Target, ribose 5-phosphate isomerase B from the Bacteroidota/Chlorobiota group: MIIPIASDHAGYEAKETTKKILESMGFTPVDFGTHSPDSVDYPDFAIQVAAKVNNGEHNQGILICGSGQGMCMTANKYPNVRGALVYNPDVASITRQHNNANILCLPGRELTKEQLETILNSWFKTEFEGGRHERRVNKIQSLTEKKN

Starting antibody Fv, heavy and light variable domains: VH: DVQLQESGPSLVKPSQTLSLTCSVTGDVIKFAERSWIRKFPGNRLEYMGYVNYDGNTEYNPSLKSRISITRDTSKNQYYLDLNSVTTEDTATYYCANGNLKYWGQGTLVTVSA VL: DIVLTQSPATLSVTPGNSVSLSCRASQSVKIYLHWYQQKSHESPRLLIKFASKLESGIPSRFSGSGSGTDFTLSINSVETEDFGMYFCQQSEEDIFTFGGGTKLEIK

Backbone model:
Amino acid sequence: MIIPIASDHAGYEAKETTKKILESMGFTPVDFGTHSPDSVDYPDFAIQVAAKVNNGEHNQGILICGSGQGMCMTANKYPNVRGALVYNPDVASITRQHNNANILCLPGRELTKEQLETILNSWFKTEFEGGRHERRVNKIQSLTEKKN
Amino acid sequence: DVQLQESGPSLVKPSQTLSLTCSVTGDVIKFAERSWIRKFPGNRLEYMGYVNYDGNTEYNPSLKSRISITRDTSKNQYYLDLNSVTTEDTATYYCANGNLKYWGQGTLVTVSA
Amino acid sequence: DIVLTQSPATLSVTPGNSVSLSCRASQSVKIYLHWYQQKSHESPRLLIKFASKLESGIPSRFSGSGSGTDFTLSINSVETEDFGMYFCQQSEEDIFTFGGGTKLEIK
Repeated sequence: MIIPIASDHAGYEAKETTKKILESMGFTPVDFGTHSPDSVDYPDFAIQVAAKVNNGEHNQGILICGSGQGMCMTANKYPNVRGALVYNPDVASITRQHNNANILCLPGRELTKEQLETILNSWFKTEFEGGRHERRVNKIQSLTEKKN
Repeated sequence: DVQLQESGPSLVKPSQTLSLTCSVTGDVIKFAERSWIRKFPGNRLEYMGYVNYDGNTEYNPSLKSRISITRDTSKNQYYLDLNSVTTEDTATYYCANGNLKYWGQGTLVTVSA
Repeated sequence: DIVLTQSPATLSVTPGNSVSLSCRASQSVKIYLHWYQQKSHESPRLLIKFASKLESGIPSRFSGSGSGTDFTLSINSVETEDFGMYFCQQSEEDIFTFGGGTKLEIK
């Protein structure tokens, strides 16, 4: 599975580590930047991943910044994106199972390599449960959709 | 690696409260949905309800006035209380995770005078 | 409540033969129907999720099909370890319901 991934400068090191972990899990990361630790603006990189998940080109994506907050906020402006800020593997499982989250947002300055490994394993092994959760997830878009 | 185990009395008198504990190992209940199911004599299964990771509950309407599902995340346990039991509540009681992949062994509870 | 009706109630089969078990829902459950096996003195074991998806560790002789209201569990070349009870379960609604079960027994 191809996984679009991006970060700002604060998430750069975690993104490079995450790409290696994804490859070891049998995934193919595609890196949309940033490509150095030089200071950048996180929305410029968030949109590279979020637009592709939003239009269905890729099923899931990963966004990393310092706290993960800005990436998550930016991605969630896209109607078909369900970005989740994840700090631990239990939250990774819940948001996949119940929220059908499709963009994993990570706090790059807060996580060790070992924590990244456990989060990524939980995220990718966990399936959306559907049923009652599908009804609730569909309300995210139906209740926030513009009616102009 | 995930294990669930029911515990509690095997015999309860009519009109009393049936109280059961589910102990969970290999998983943290704080971030999970947890369910109770019972199997009557004659192999009929009934989903009783759940407690969610945020503490909210949803109960089978047939039990709504009598059932309470609670949890103690510090002990990694969750509980079933069924009030005002009758002989019709005699069943094997199971605890299970939210998607019903992992089940406890089940505990037979008999309601009789 | 969504009522799940399983048929037949009992199915006798010689090992090596193939069988199909039916589950019918009183209203559409889309693909949110799951199949369980329960042997004597054991807990239910998930076999098939989302109508047709084989659970990890379950032999490939098990398969599921259907959507909406009509669902089938198929067992190709039944083995002696397959005898026991089979239940369907819907997760379309907040409160799950189960079918009445089909007993698979040796002929």

The site comprises a helical patch of the target from D90 to H98 and a second stretch from K125 to R136. That stretch runs through an acidic, glycine-rich loop (E127 to G131) into a helix bearing R132, H133, E134, R135 and R136. At the start, the heavy chain covers the first patch, the light chain lies along the loop, and both meet R132.

Antibody residues are marked heavy or light and numbered sequentially along each chain; unmarked residues belong to the target. All structures and binding effects here come from prediction, not from laboratory measurement. Each trial is compared with the baseline, the best design so far.

## Trial 1: light Y32V

Light Y32V, in CDR-L1, loosens the predicted hold on the target. The tyrosine lies against G130, G131 and E134 and hydrogen-bonds to E134. Valine is shorter and has no hydroxyl, so it probably cannot cover this exposed stretch, though the variant has no reliable pose to confirm that. The starting design remains the baseline.

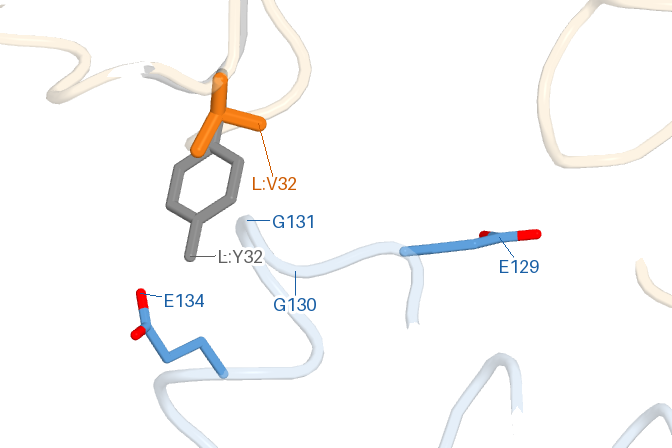
Light Y32V laid onto the earlier design's pose, with the old side chain gray, the new one orange, and target residues E129, G130, G131 and E134 blue. Dashes in these pictures mark polar contacts in a single prediction; the text follows the consensus of the predictions, so the two can differ.

## Trial 2: heavy N99Q and light S91N

Following heavy N99Q and light S91N, the antibody is predicted to bind more weakly. In the baseline, heavy N99 in CDR-H3 rests against E129, and light S91 in CDR-L3 makes a backbone-to-backbone hydrogen bond with R132. Both replacements are larger and may crowd the loop, but the pose is uncertain and their effects cannot be separated. Neither is kept.

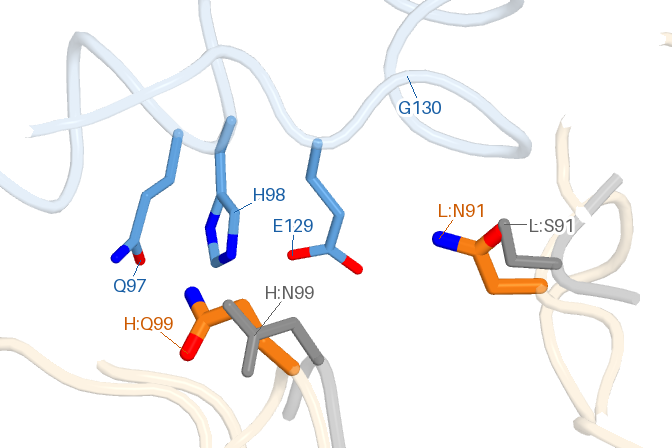
Light S91N and heavy N99Q, with Q97, H98, E129 and G130.

## Trial 3: light F50Y

Predicted affinity is compromised by light F50Y. The phenylalanine, in CDR-L2, sits against E129, and tyrosine adds only a hydroxyl. That group may lack room or a partner, but the variant cannot be placed with confidence, so the cause stays open. Phenylalanine stays.

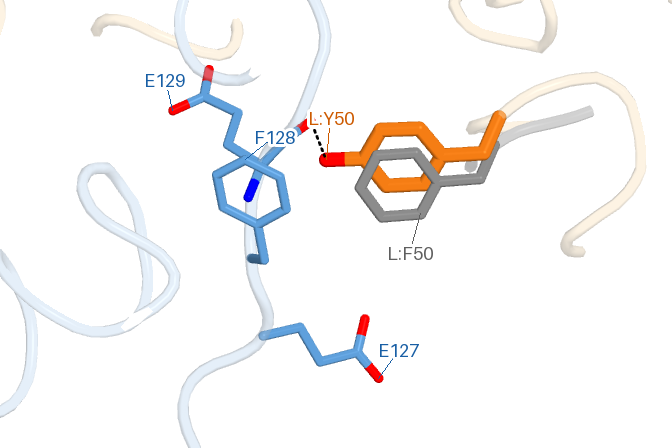
Light F50Y, with E127, F128 and E129.

## Trial 4: heavy Y50F and light F96M

With heavy Y50F and light F96M, the modelled hold is looser. Both original rings, in CDR-H2 and CDR-L3, lie against R132. One substitution removes a polar group near the arginine, and the other trades a flat ring for a flexible chain. Either could matter, and no dependable pose emerges. Both are dropped.

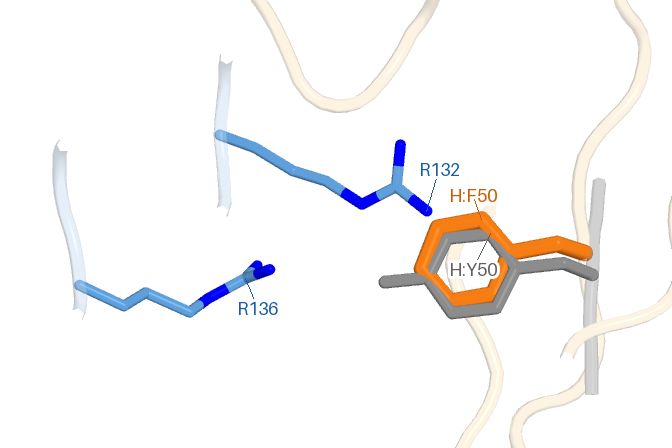
Heavy Y50F, with R132 and R136.

## Trial 5: heavy Y50D

After heavy Y50D, the antibody is expected to bind more strongly. The tyrosine only leans on R132, whereas aspartate forms a salt bridge with it. Heavy E58 also gains a salt bridge with R136 and heavy F31 reaches I94, while light D94 loses its packing against R132. The likely lesson is that a negative charge suits this basic patch better than a neutral ring at this position. The variant becomes the baseline.

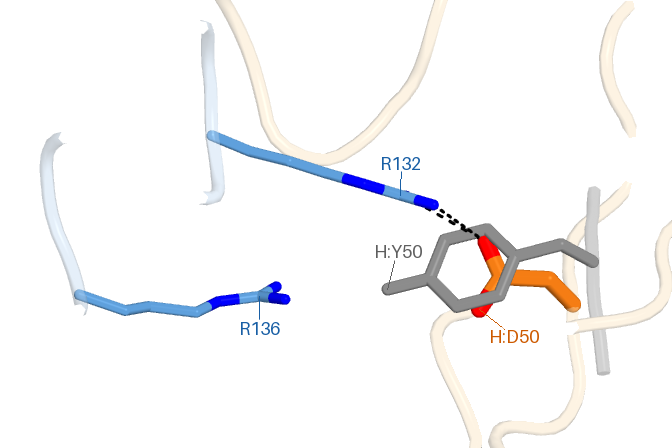
Heavy Y50D, with R132 and R136.

## Trial 6: light F96Y

Light F96Y lowers the computed affinity. The tyrosine keeps the ring's contact with R132 and adds a hydrogen bond to it, so the contacts do not explain the loss. Stripping water from the hydroxyl may cost more than the bond returns. Phenylalanine is retained.

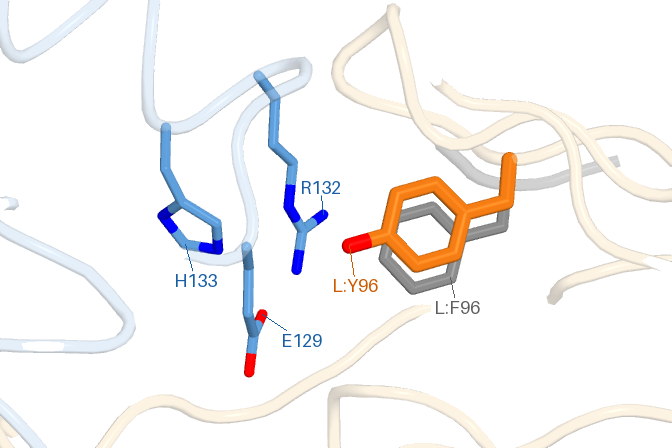
Light F96Y, with E129, R132 and H133.

## Trial 7: heavy F31K and light S91E

Heavy F31K with light S91E makes the predicted hold far looser. Heavy F31, in CDR-H1, covers D90 and I94, and light S91 bonds to R132 through its backbone. Lysine near an aspartate and glutamate near an arginine look complementary, yet the variant has no trustworthy pose. Losing the ring beside I94 or forcing a long acid into a small space could each be responsible. The baseline stands.

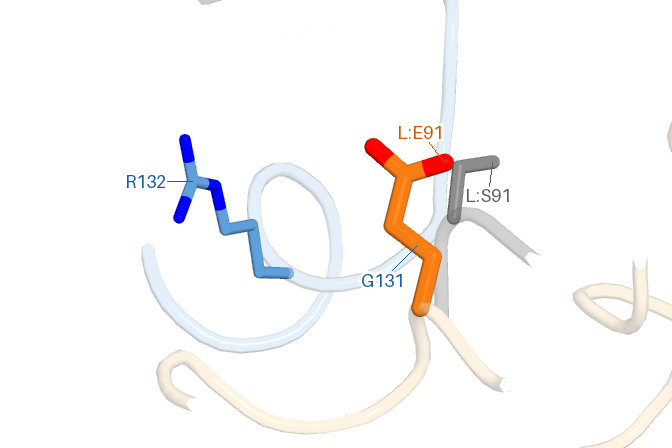
Light S91E, with G131 and R132.

## Trial 8: heavy I29N and light I31K

Following heavy I29N and light I31K, predicted binding is stronger. Neither isoleucine has a steady target contact. Heavy N29, in CDR-H1, now lies against D90 and hydrogen-bonds to its backbone, as an amide can and isoleucine's side chain cannot. Light K31, in CDR-L1, has no steady partner in this model.

Elsewhere, heavy E58 settles against R132 and light F50 against E127. Heavy Y53 leaves I94, light Y32 leaves G131, and light S91 loses its backbone bond to R132. The asparagine is the more visible change, but neither substitution is tested alone. Both enter the baseline.

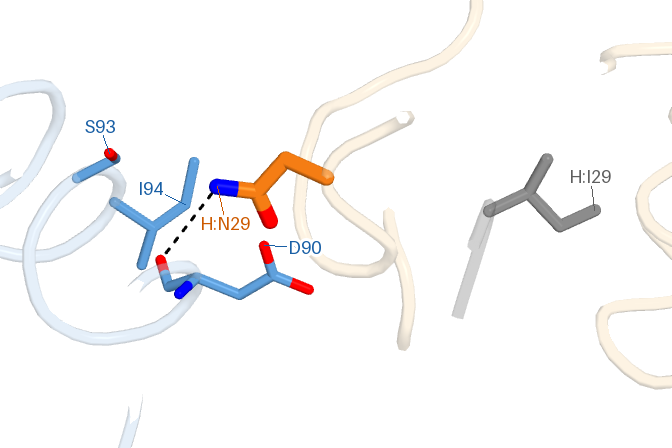
Heavy I29N, with D90, S93 and I94, and the old binder laid onto the new pose.

## Trial 9: heavy G98D and heavy N99H

Predicted affinity improves with heavy G98D and heavy N99H, neighbors in CDR-H3. The glycine has no steady contact, and the asparagine only grazes Q97 and E129. Heavy H99 fits against Q97, H98 and E129 and hydrogen-bonds to H98, while heavy D98 just brushes Q97. Light K49 gains a salt bridge with E129, and light Y32 loses its hydrogen bond to E134. A polar ring plausibly fills the space between helix and loop, although this trial cannot divide the credit. Both are carried forward.

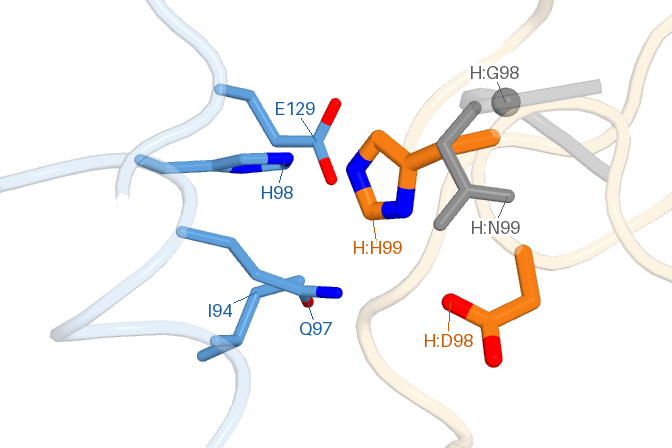
Heavy N99H and heavy G98D, with I94, Q97, H98 and E129.

## Trial 10: light Y32N and light S91G

Light Y32N with light S91G loosens the computed hold. The tyrosine now lies across E129 and G130, and asparagine exchanges that packing for a hydrogen bond to the E129 backbone. Glycine, like serine, only skims E129 and G131. Lost ring surface would agree with trial 1, but added flexibility from glycine may also count. Neither is adopted.

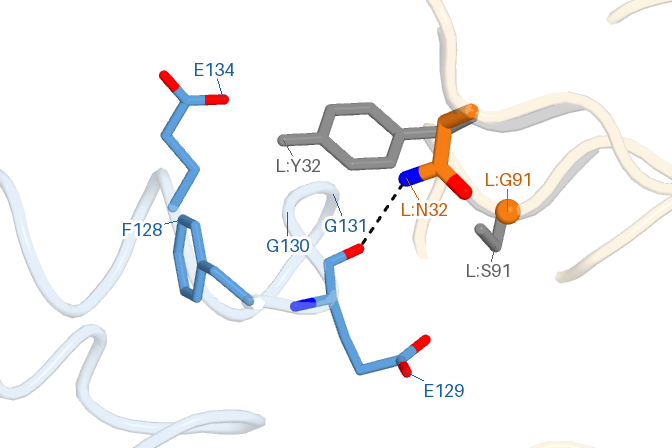
Light Y32N and light S91G, with F128, E129, G130, G131 and E134.

## Trial 11: heavy N56W and light E92G

After heavy N56W and light E92G, the antibody is predicted to bind about as strongly as before. Heavy position 56, in CDR-H2, has no steady contact with either residue in place. Light E92G, in CDR-L3, removes a like charge near E134 and leaves slight contact with G131, while heavy E33 loses a hydrogen bond to H98. These changes may offset each other or simply matter little. The baseline is unchanged.

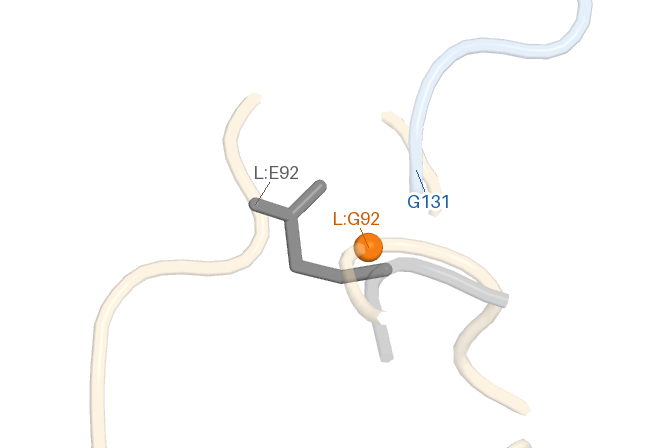
Light E92G, with G131.

## Trial 12: heavy D98S

Heavy D98S compromises predicted affinity. The aspartate makes only a glancing contact with Q97, and serine makes no steady one. So small a difference hardly explains the result; the aspartate may instead help shape CDR-H3 or contribute through its charge. This suggests that heavy H99 is not the whole story in trial 9. Aspartate stays.

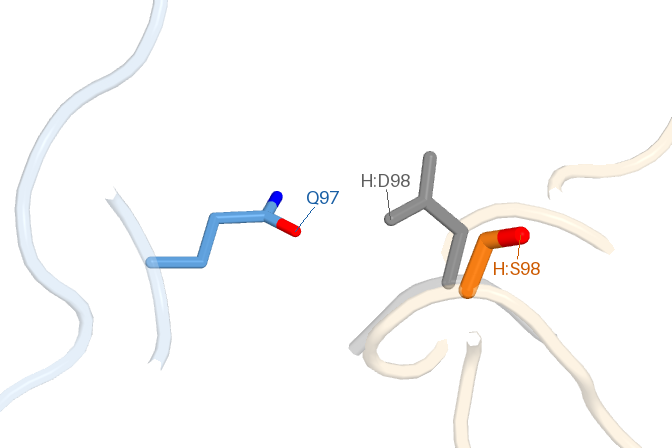
Heavy D98S, with Q97.

## Trial 13: heavy E58R and light Y32L

With heavy E58R and light Y32L, the expected hold is looser. Arginine in CDR-H2 gives up the glutamate's salt bridge with R136 and, while still touching R132, puts a positive charge beside it. Heavy D50 loses its salt bridge with R132, and heavy E33 gains one while losing its hydrogen bond to H98. Leucine keeps the tyrosine's contact with G130 but not E129, and light E92 is no longer close to E134. Charge repulsion and reduced loop coverage are both plausible causes. Neither substitution is kept.

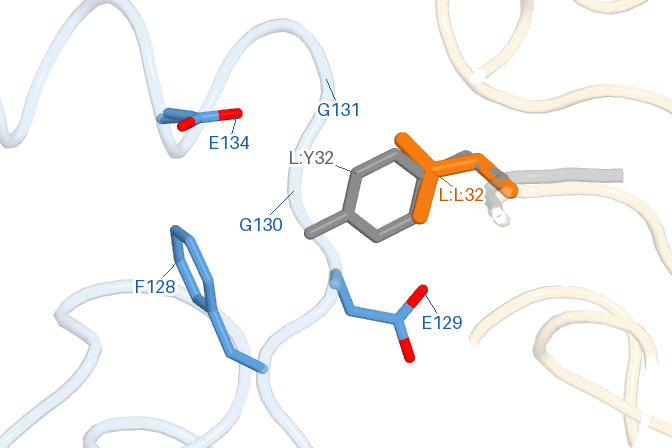
Light Y32L, with F128, E129, G130, G131 and E134.

## Trial 14: heavy R34K

Following heavy R34K, modelled binding is about the same. Neither side chain at this CDR-H1 position has a steady target contact, and the positive charge is preserved, which probably accounts for the indifference. The baseline keeps arginine.

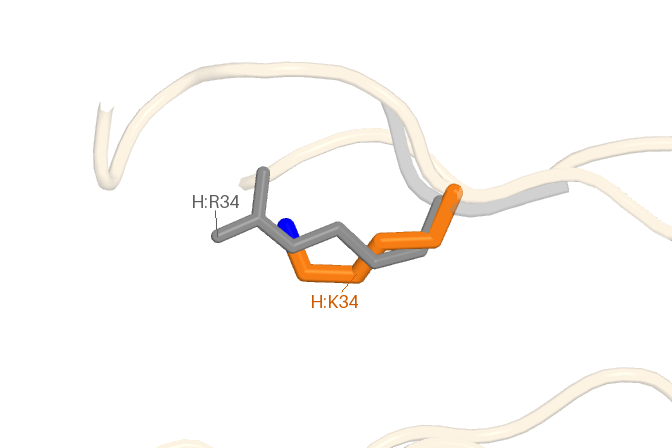
Heavy R34K, with no target residue close enough to be drawn.

## The resulting design

The best design overall comes from trial 9: VH: DVQLQESGPSLVKPSQTLSLTCSVTGDVNKFAERSWIRKFPGNRLEYMGDVNYDGNTEYNPSLKSRISITRDTSKNQYYLDLNSVTTEDTATYYCANDHLKYWGQGTLVTVSA VL: DIVLTQSPATLSVTPGNSVSLSCRASQSVKKYLHWYQQKSHESPRLLIKFASKLESGIPSRFSGSGSGTDFTLSINSVETEDFGMYFCQQSEEDIFTFGGGTKLEIK

It carries heavy I29N, Y50D, G98D and N99H, together with light I31K. Its predicted binding is far better than that of the start, with moderate confidence in the interface. In this model, light K31 forms a salt bridge with E127.

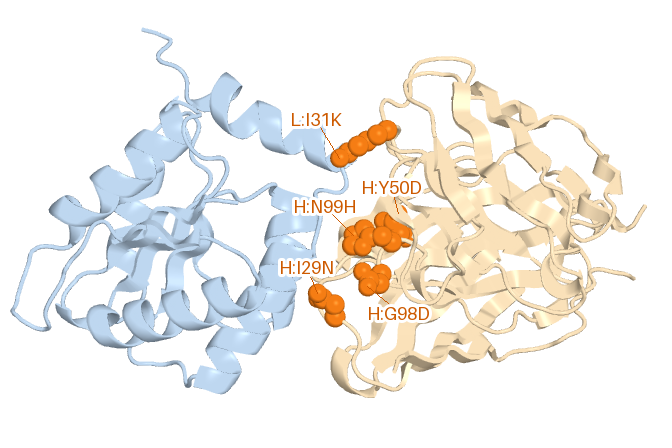
The whole final complex, with the target pale blue, the binder pale orange, and side chains that differ from the start as orange spheres.

## What this target wants

The predictions favor acids facing the basic helix: heavy D50 for R132, heavy E58 for R136 and light D94 for R135. Of these, only heavy D50 is supported by a single substitution. The target's glutamates are met by lysines, with light K30 at E134, light K31 at E127 and light K49 at E129.

Along the loop, the models favor aromatic cover from light Y32 and light F50, with phenylalanine also preferred at light 96. On the other patch, they pair the amide of heavy N29 with the D90 backbone, the ring of heavy F31 with V91 and I94, and heavy H99 with Q97 and H98. Heavy E33 hydrogen-bonds to H98 and H133, and aspartate is preferred to serine at heavy 98 despite its slight contact.

The predictions argue against adding a hydroxyl at light 50 or 96 and against smaller side chains at light 32. Replacing light S91 or heavy F31, or putting a positive charge at heavy 58, also looks risky, though that evidence comes only from paired substitutions.